The target is an N-acetyltransferase from Pseudomonas. The binding site is a stretch of beta strands with flanking loops, where hydrophobic side chains lie among charged ones.

Target sequence: MIRPATPDDLPSMVETYNQAIADKVFANCDVPHDSIEKFRLTYFGKDRRFAVLVYLSSDGDTVAWGALKPFSARPDDETMAEVAVYVRRDMRARGVGIRLLQALEVSAREAGFESLVAIILGPNHASARGCKSQGFAECVRIPRIARLENNLVDIVWLQKKMEGNAHGFDR

Starting minibinder, 63 residues: MSKENFKEYLKELIKNSKNPEVKKIAQKILDHLEKGGTIESIKNHPKDLVKLYQLVKEEEKEQ

Structure prediction before any mutation:
């Protein structure tokens, strides 16, 4: 079951995020994020256009979450949102991430966004395949910019235009 | 993220690409970074990154 996140979900959101960092599957490979308060400020702000969703297992456990985020600080990019999805380690490769991405896309359309951008690490082939299966396409690659252990890896942007006249970067 | 690694990549494109448009766009992005821009601030100008990506991919196919 997918529902809007509440502040009570913050511990699960932080834990799932930290798993993704430890497993090297997150686009931003900074040190593990360690603050519930920072997540509260980031994800429970006042702008309701940026949905935050949780995925509940049949047992009622929060096993994944995802969010829409501002893509850039520029007002001219108001029709674009960044999307990110985080799945608990033991629940990956079961379609949970794809179902969250689909729900976030619905929320993005309802909020008036016209395109979504996923930003991932180059070696994160699972996320890239998941995004591509949902109509995202690679549109930017920044080579060797992120540090992952002893290696430099690429950052990749994947974009989906969500309607027949959707505006992306090529307008 | 380390903008110095990306700057080095852009300098290599400017030096080695056979496509003047690749060199031009790479130089434009490099100039922004050298004037104090950040990798995050580049998200405010995504069209240059998209165009650079397209041109580099086209050049790689010609190899």
């Amino acid at each position: 079951m997918i529902r809007p996140a509440t502040p009570d979900d913050l511990p699960s959101m932080v834990e799932t995020y930290n798993q993704a960092i430890a497993d090297k599957v997150f686009a931003n490979c900074d040190v593990p994020h360690d603050s519930i308060e920072k997540f509260r400020l980031t994800y429970f702000g006042k702008d309701r256009r940026f949905a935050v969703l949780v995925y509940l297992s049949s047992d009622g456990d929060t096993v994944a979450w995802g969010a829409l985020k501002p893509f850039s600080a520029r007002p001219d990019d108001e029709t674009m949102a960044e999307v990110a999805v985080y799945v608990r380690r033991d629940m990956r490769a079961r379609g949970v991430g794809i179902r969250l991405l689909q729900a976030l896309e619905v929320s993005a359309r309802e909020a008036g966004f016209e395109s979504l951008v996923a930003i991932i690490l180059g070696p994160n082939h699972a996320s890239a395949r998941g995004c591509k299966s949902q109509g995202f396409a690679e549109c930017v690659r920044i080579p060797r910019i992120a540090r992952l252990e002893n290696n430099l890896v690429d950052i990749v942007w994947l974009q989906k235009k969500m309607e027949g006249n959707a505006h992306g970067f090529d307008r | 993220m380390s903008k110095e690694n990306f700057k080095e990549y852009l300098k290599e494109l400017i030096k080695n690409s056979k496509n003047p448009e690749v060199k031009k766009i790479a130089q434009k992005i490099l100039d922004h970074l050298e004037k104090g821009g950040t990798i995050e601030s580049i998200k405010n100008h995504p069209k240059d990154l998209v165009k650079l990506y397209q041109l580099v991919k086209e050049e790689e196919k010609e190899q």

All structures and outcomes here come from computation, not measurement. Each mutant is made from, and compared with, the baseline: the best design so far.

## Mutant 1: K43L

Problem: Lys43, in binder helix 3, forms a salt bridge with target Glu82 and rests against Phe71 and Trp157. What does K43L do?

Solution: The modelled interaction gets weaker, and the mutation is dropped. No reliable pose emerges, but leucine cannot pair with Glu82, so the lost charge is a likely cause.

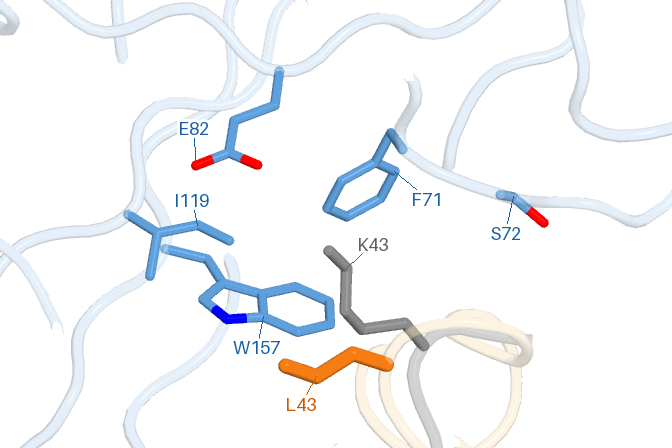
K43L beside target Phe71, Glu82 and Trp157, with the old side chain gray, the new one orange and target residues blue. Here and below, any dashes link polar atoms that lie close in one sampled model; some don't hold up in repeat predictions, and the text doesn't count them.

## Mutant 2: L49I

Problem: Leu49, in binder helix 3, touches target Val140 and Trp157. How does L49I fare?

Solution: The modelled interface is about as good as before, so Leu49 stays. Isoleucine reaches the same two partners, and binder Asn5 now lies against target Leu152.

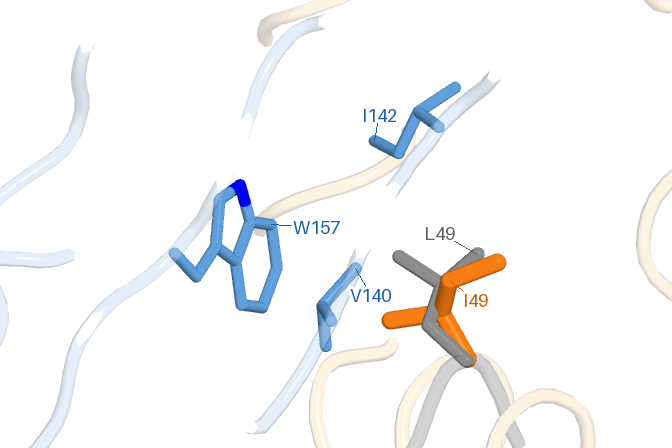
L49I with target Val140, Ile142 and Trp157.

## Mutant 3: S2V, F6L, Y9S

Problem: Binder Ser2, in the opening loop, shares a backbone hydrogen bond with target Ile145. In helix 1, Phe6 contacts target Ile142 and Ile145, and Tyr9 contacts Pro143. What follows from S2V, F6L and Y9S together?

Solution: The modelled interface deteriorates sharply, and the baseline stands. The binder cannot be placed with confidence. Losing two rings may strip away hydrophobic contact, though no single mutation can be blamed.

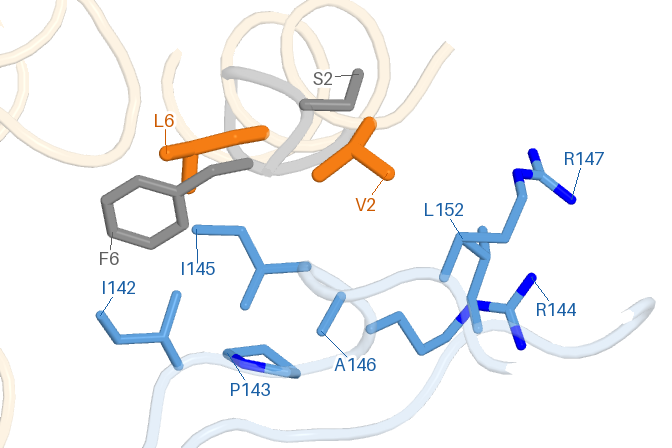
F6L and S2V near target Ile142, Pro143, Ile145 and Arg147.

## Mutant 4: H45Q, L49I, Y53K

Problem: In binder helix 3, His45 grazes target Arg74, Leu49 touches Val140 and Trp157, and Tyr53 lies along the strand from Glu138 to Arg141, hydrogen bonding to Glu138. What happens with H45Q, L49I and Y53K?

Solution: The modelled interaction gets much weaker, with no dependable pose, and none is kept. Since L49I alone is tolerated on this baseline, suspicion falls on Y53K, H45Q or the combination.

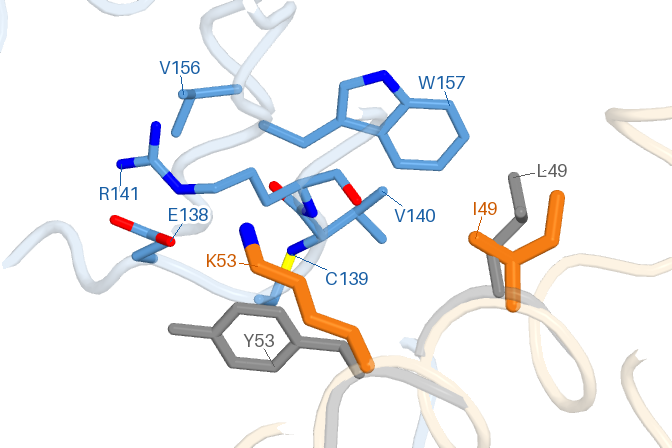
Y53K and L49I, laid onto the earlier design's pose, with target Glu138 to Arg141 and Trp157.

## Mutant 5: N5Y

Problem: Asn5, in binder helix 1, only brushes target Arg144 and Leu152. What is the effect of N5Y?

Solution: The modelled interface improves, and N5Y joins the baseline. Tyr5 settles against target Pro143 and Arg144. Its broad ring probably covers loop surface that asparagine is too small to reach.

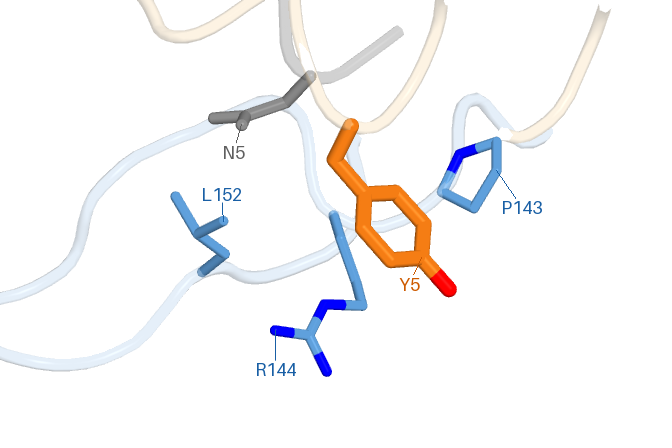
N5Y with target Pro143, Arg144 and Leu152.

## Mutant 6: S2D

Problem: Binder Ser2 is hydrogen bonded to target Ile145, backbone to backbone. Does S2D make a difference?

Solution: The modelled interaction holds about steady, so Ser2 remains. Aspartate keeps the backbone bond, adds a salt bridge to target Arg147 and touches Leu152. The ion pair may only repay the cost of taking water away from the charges.

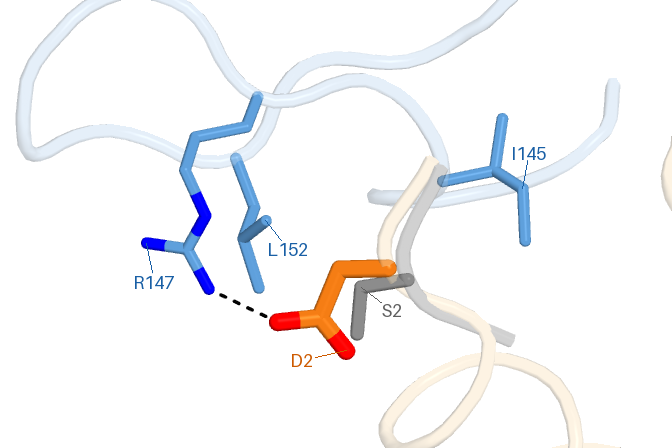
S2D with target Ile145, Arg147 and Leu152.

## Mutant 7: K3S, K43R, Y53F

Problem: Binder Lys3, in helix 1, skims target Ile145. Lys43 pairs with target Glu82, touches Phe71, Ile119 and Trp157, and hydrogen bonds to Phe71's backbone. Tyr53 covers target Glu138 to Arg141. What comes of K3S, K43R and Y53F?

Solution: The modelled interface neither improves nor deteriorates appreciably, and the baseline stays. Ser3 remains peripheral, while Arg43 keeps the salt bridge and hydrogen bond. Phe53 holds target Val140 and Arg141 but loses Glu138 and Cys139, and binder Phe6 leaves Ile145. Unless opposing effects cancel, a positive charge at 43 and a ring at 53 seem to preserve what matters.

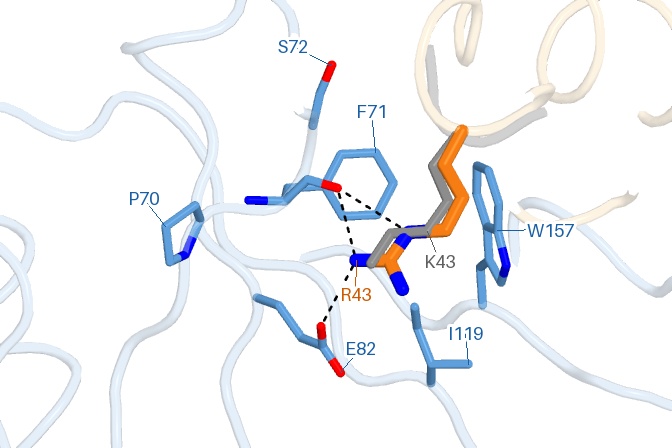
K43R with target Phe71, Glu82, Ile119 and Trp157.

## Mutant 8: Y5L, L49I, Y53A

Problem: Binder Tyr5 meets target Pro143 and Arg144, Leu49 meets Val140 and Trp157, and Tyr53 spans Glu138 to Arg141. How do Y5L, L49I and Y53A perform together?

Solution: They make the modelled interaction weaker and are discarded. Leu5 turns to target Ile145, Arg147 and Leu152, Ile49 keeps its partners, and Ala53 reaches only Val140. Contacts also shift elsewhere, with binder Phe6 leaving target Pro143. The missing rings are plausible causes, but the effects cannot be separated.

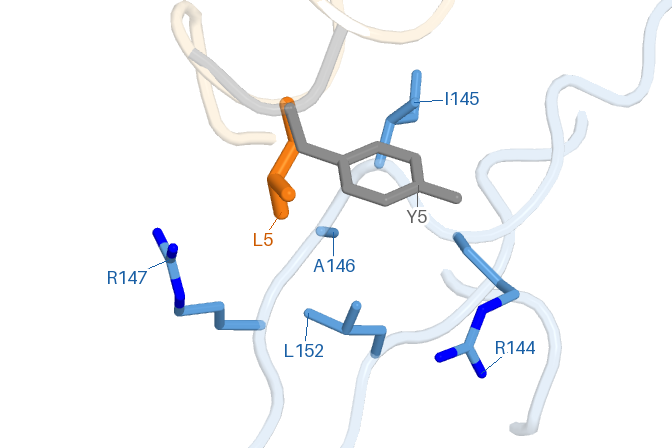
Y5L, with the old binder laid onto the new pose, near target Arg144, Ile145, Arg147 and Leu152.

## Mutant 9: Y53L

Problem: Binder Tyr53 lies across target Glu138, Cys139, Val140 and Arg141. What does Y53L do by itself?

Solution: The modelled interface deteriorates badly, so Tyr53 stays. There is no trustworthy pose to inspect, but hydrophobicity alone appears insufficient, and a flat ring may fit this strand better. Why the alanine-bearing mutant 8 suffers less is unclear.

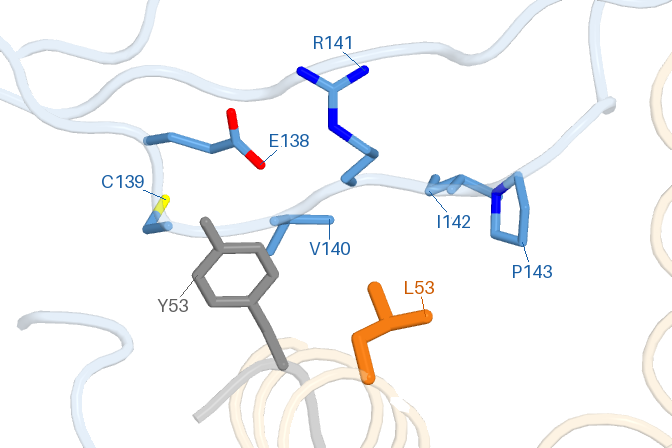
Y53L alongside target Glu138 to Pro143.

## Mutant 10: S2F

Problem: Binder Ser2 engages target Ile145 through its backbone. What results from S2F?

Solution: A weaker modelled interaction results, and serine is retained. Phe2 leans on target Arg147 and Leu152, but the backbone hydrogen bond disappears. Accommodating the ring probably pulls the loop out of line, which aspartate does not.

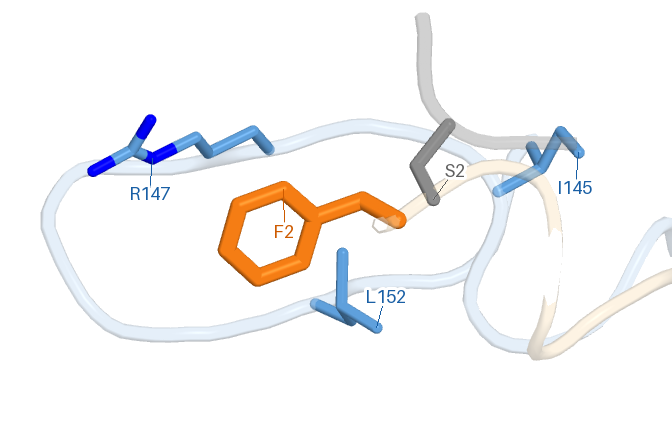
S2F with target Ile145, Arg147 and Leu152.

## Mutant 11: L49I

Problem: Binder Leu49 still touches target Val140 and Trp157. How does L49I fare now that the baseline carries Tyr5?

Solution: This time the modelled interaction gets far weaker, and Leu49 is kept. Isoleucine has the same partners, so the contacts offer no explanation. A mutation tolerated in one design need not be tolerated in a close relative.

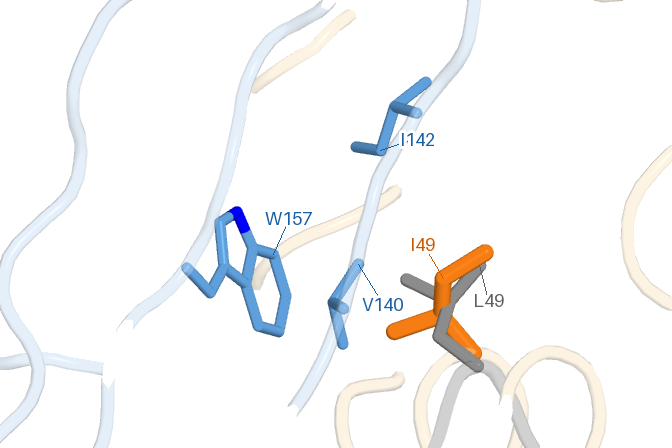
L49I beside target Val140, Ile142 and Trp157.

## Mutant 12: Y53E

Problem: Binder Tyr53 hydrogen bonds to target Glu138 and covers the strand through Arg141. What happens with Y53E?

Solution: The modelled interface deteriorates severely, leaving the baseline in place. No convincing pose is found. Glutamate lacks the ring and may also be repelled by Glu138, although leucine's poor showing suggests that charge is not the whole story.

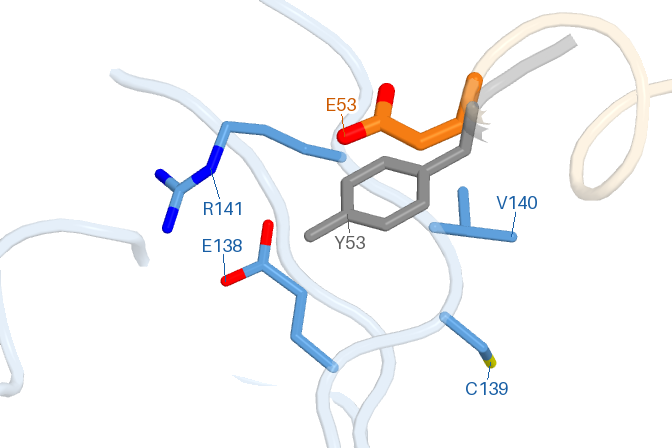
Y53E with target Glu138, Cys139, Val140 and Arg141.

## Mutant 13: F6L

Problem: In this baseline, binder Phe6 sits against target Ile142, Pro143 and Ile145. What does F6L do alone?

Solution: The modelled interaction gets weaker, so Phe6 remains. Leucine keeps both isoleucines but misses Pro143. Binder Tyr5 also loses target Arg144, while binder Asn44 gains a hydrogen bond to Ser72. The larger ring probably helps seat helix 1 on the target loop.

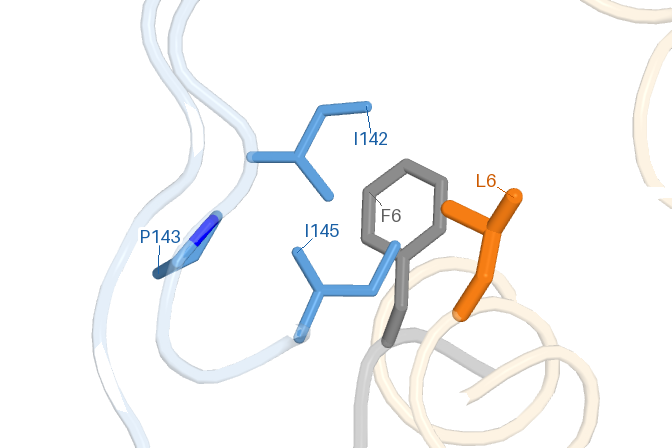
F6L with target Ile142, Pro143 and Ile145.

## Mutant 14: P46F

Problem: Pro46, in binder helix 3, contacts target Phe71, Trp157 and Phe169. What is the effect of P46F?

Solution: The modelled interface improves greatly, and P46F is carried forward. Phe46 keeps target Phe71 and Trp157, gives up Phe169, and reaches Met80, Cys139 and Gln159. Binder Asn44 trades its backbone hydrogen bond with target Arg74 for a bond to Ser72. The ring likely fills a largely hydrophobic hollow, and removing proline may also favor the helix.

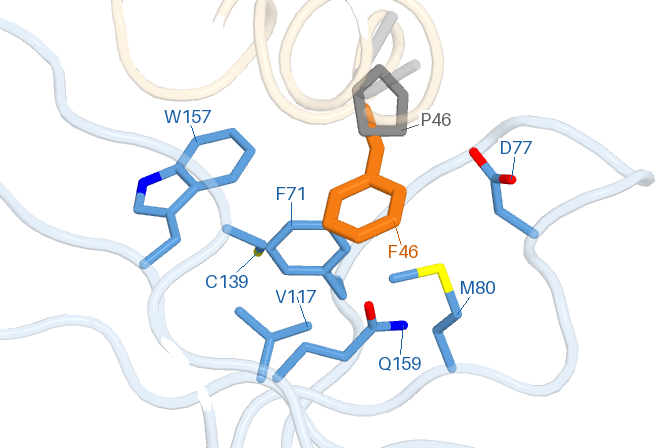
P46F among target Phe71, Met80, Cys139, Trp157 and Gln159.

## Mutant 15: I39Y, I42L, N44D

Problem: In binder helix 3, Ile39 touches target Ile145 and Ile42 touches Trp157. Asn44 rests on target Arg74 and hydrogen bonds to Ser72 and Ala73's backbone. What follows from I39Y, I42L and N44D?

Solution: The modelled interaction gets stronger, and all three enter the baseline. Tyr39 contacts target Ile142, Ile145, Ile155 and Trp157, hydrogen bonding to the last. Leu42 makes only glancing contact, and Asp44 preserves asparagine's interactions. Binder Phe46 gains target Val117, while Phe6 loses Ile145. Tyrosine's reach may contribute, as may a negative charge near Arg74, but no mutant isolates either.

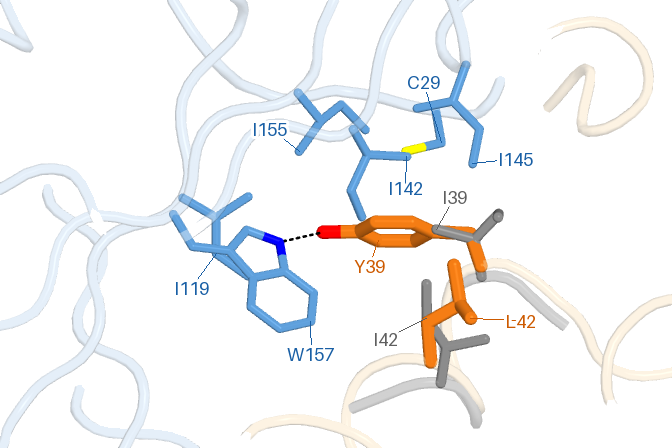
I39Y and I42L with target Ile142, Ile145, Ile155 and Trp157.

## Mutant 16: F6A

Problem: Binder Phe6 now contacts target Ile142 and Pro143. How does F6A fare?

Solution: The modelled interface deteriorates, and the mutation is set aside. Alanine loses Ile142 and scarcely reaches Pro143. As with leucine, the smaller side chain seems unable to cover this patch.

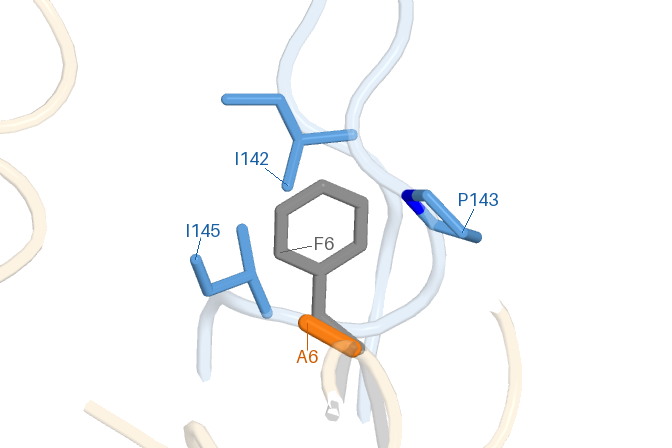
F6A with target Ile142, Pro143 and Ile145.

## Mutant 17: F46D

Problem: Binder Phe46 lies among target Phe71, Met80, Val117, Cys139, Trp157 and Gln159. What does F46D do?

Solution: The modelled interaction gets weaker, so Phe46 stays. Asp46 touches target Phe71, Trp157 and Phe169 and forms a salt bridge with Arg74, but sits near the like-charged Asp77. Binder Asp44 loses its hydrogen bonds to target Ser72 and Ala73, among other shifts. New polar contacts apparently cannot make up for vacating the hydrophobic hollow.

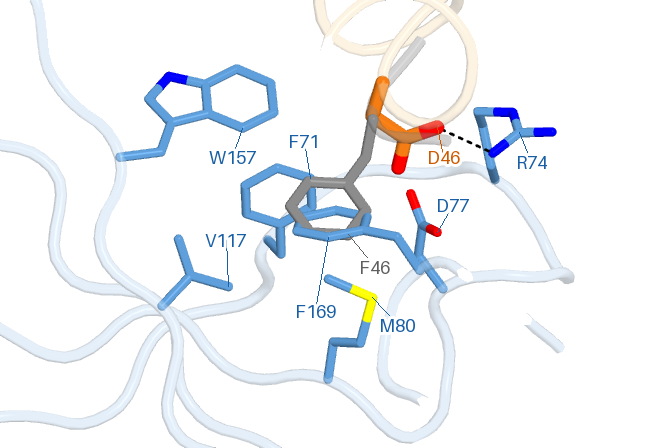
F46D with target Phe71, Arg74, Asp77, Met80 and Trp157.

## The resulting design

The best design is mutant 15, carrying N5Y, I39Y, I42L, N44D and P46F. Its modelled interaction is far stronger than that of the starting design, and its interface is predicted with confidence.

Final sequence: MSKEYFKEYLKELIKNSKNPEVKKIAQKILDHLEKGGTYESLKDHFKDLVKLYQLVKEEEKEQ

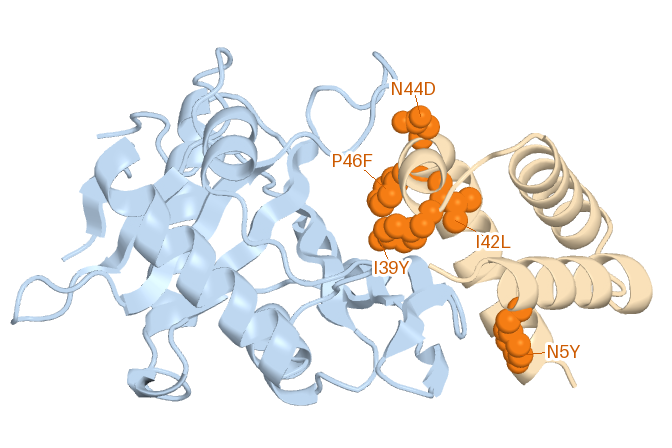
The whole final complex, with the target pale blue, the binder pale orange and side chains that differ from the start as orange spheres.

## What does this target want from a binder?

The predictions favor aromatic side chains spread over the target's strands and loops. In binder helix 3, Phe46 brings the largest gain, occupying the hollow beside target Phe71, Met80 and Trp157. Position 53 favors a ring against target Val140 and Arg141: tyrosine, or perhaps phenylalanine. Position 43 favors a positive charge facing target Glu82, and leucine is the safer choice at 49. Tyr39, Leu42 and Asp44 are favored as a set.

In binder helix 1, the predictions favor Tyr5 and Phe6 around target Pro143. Just before that helix, position 2 suits a small polar residue that preserves the backbone bond to target Ile145.

They disfavor phenylalanine at binder position 2, smaller side chains at 6, leucine at 43, aspartate at 46, isoleucine at 49 alongside Tyr5, and non-aromatic residues at 53. Added salt bridges bring no predicted gain in these mutants, whereas well-placed rings do.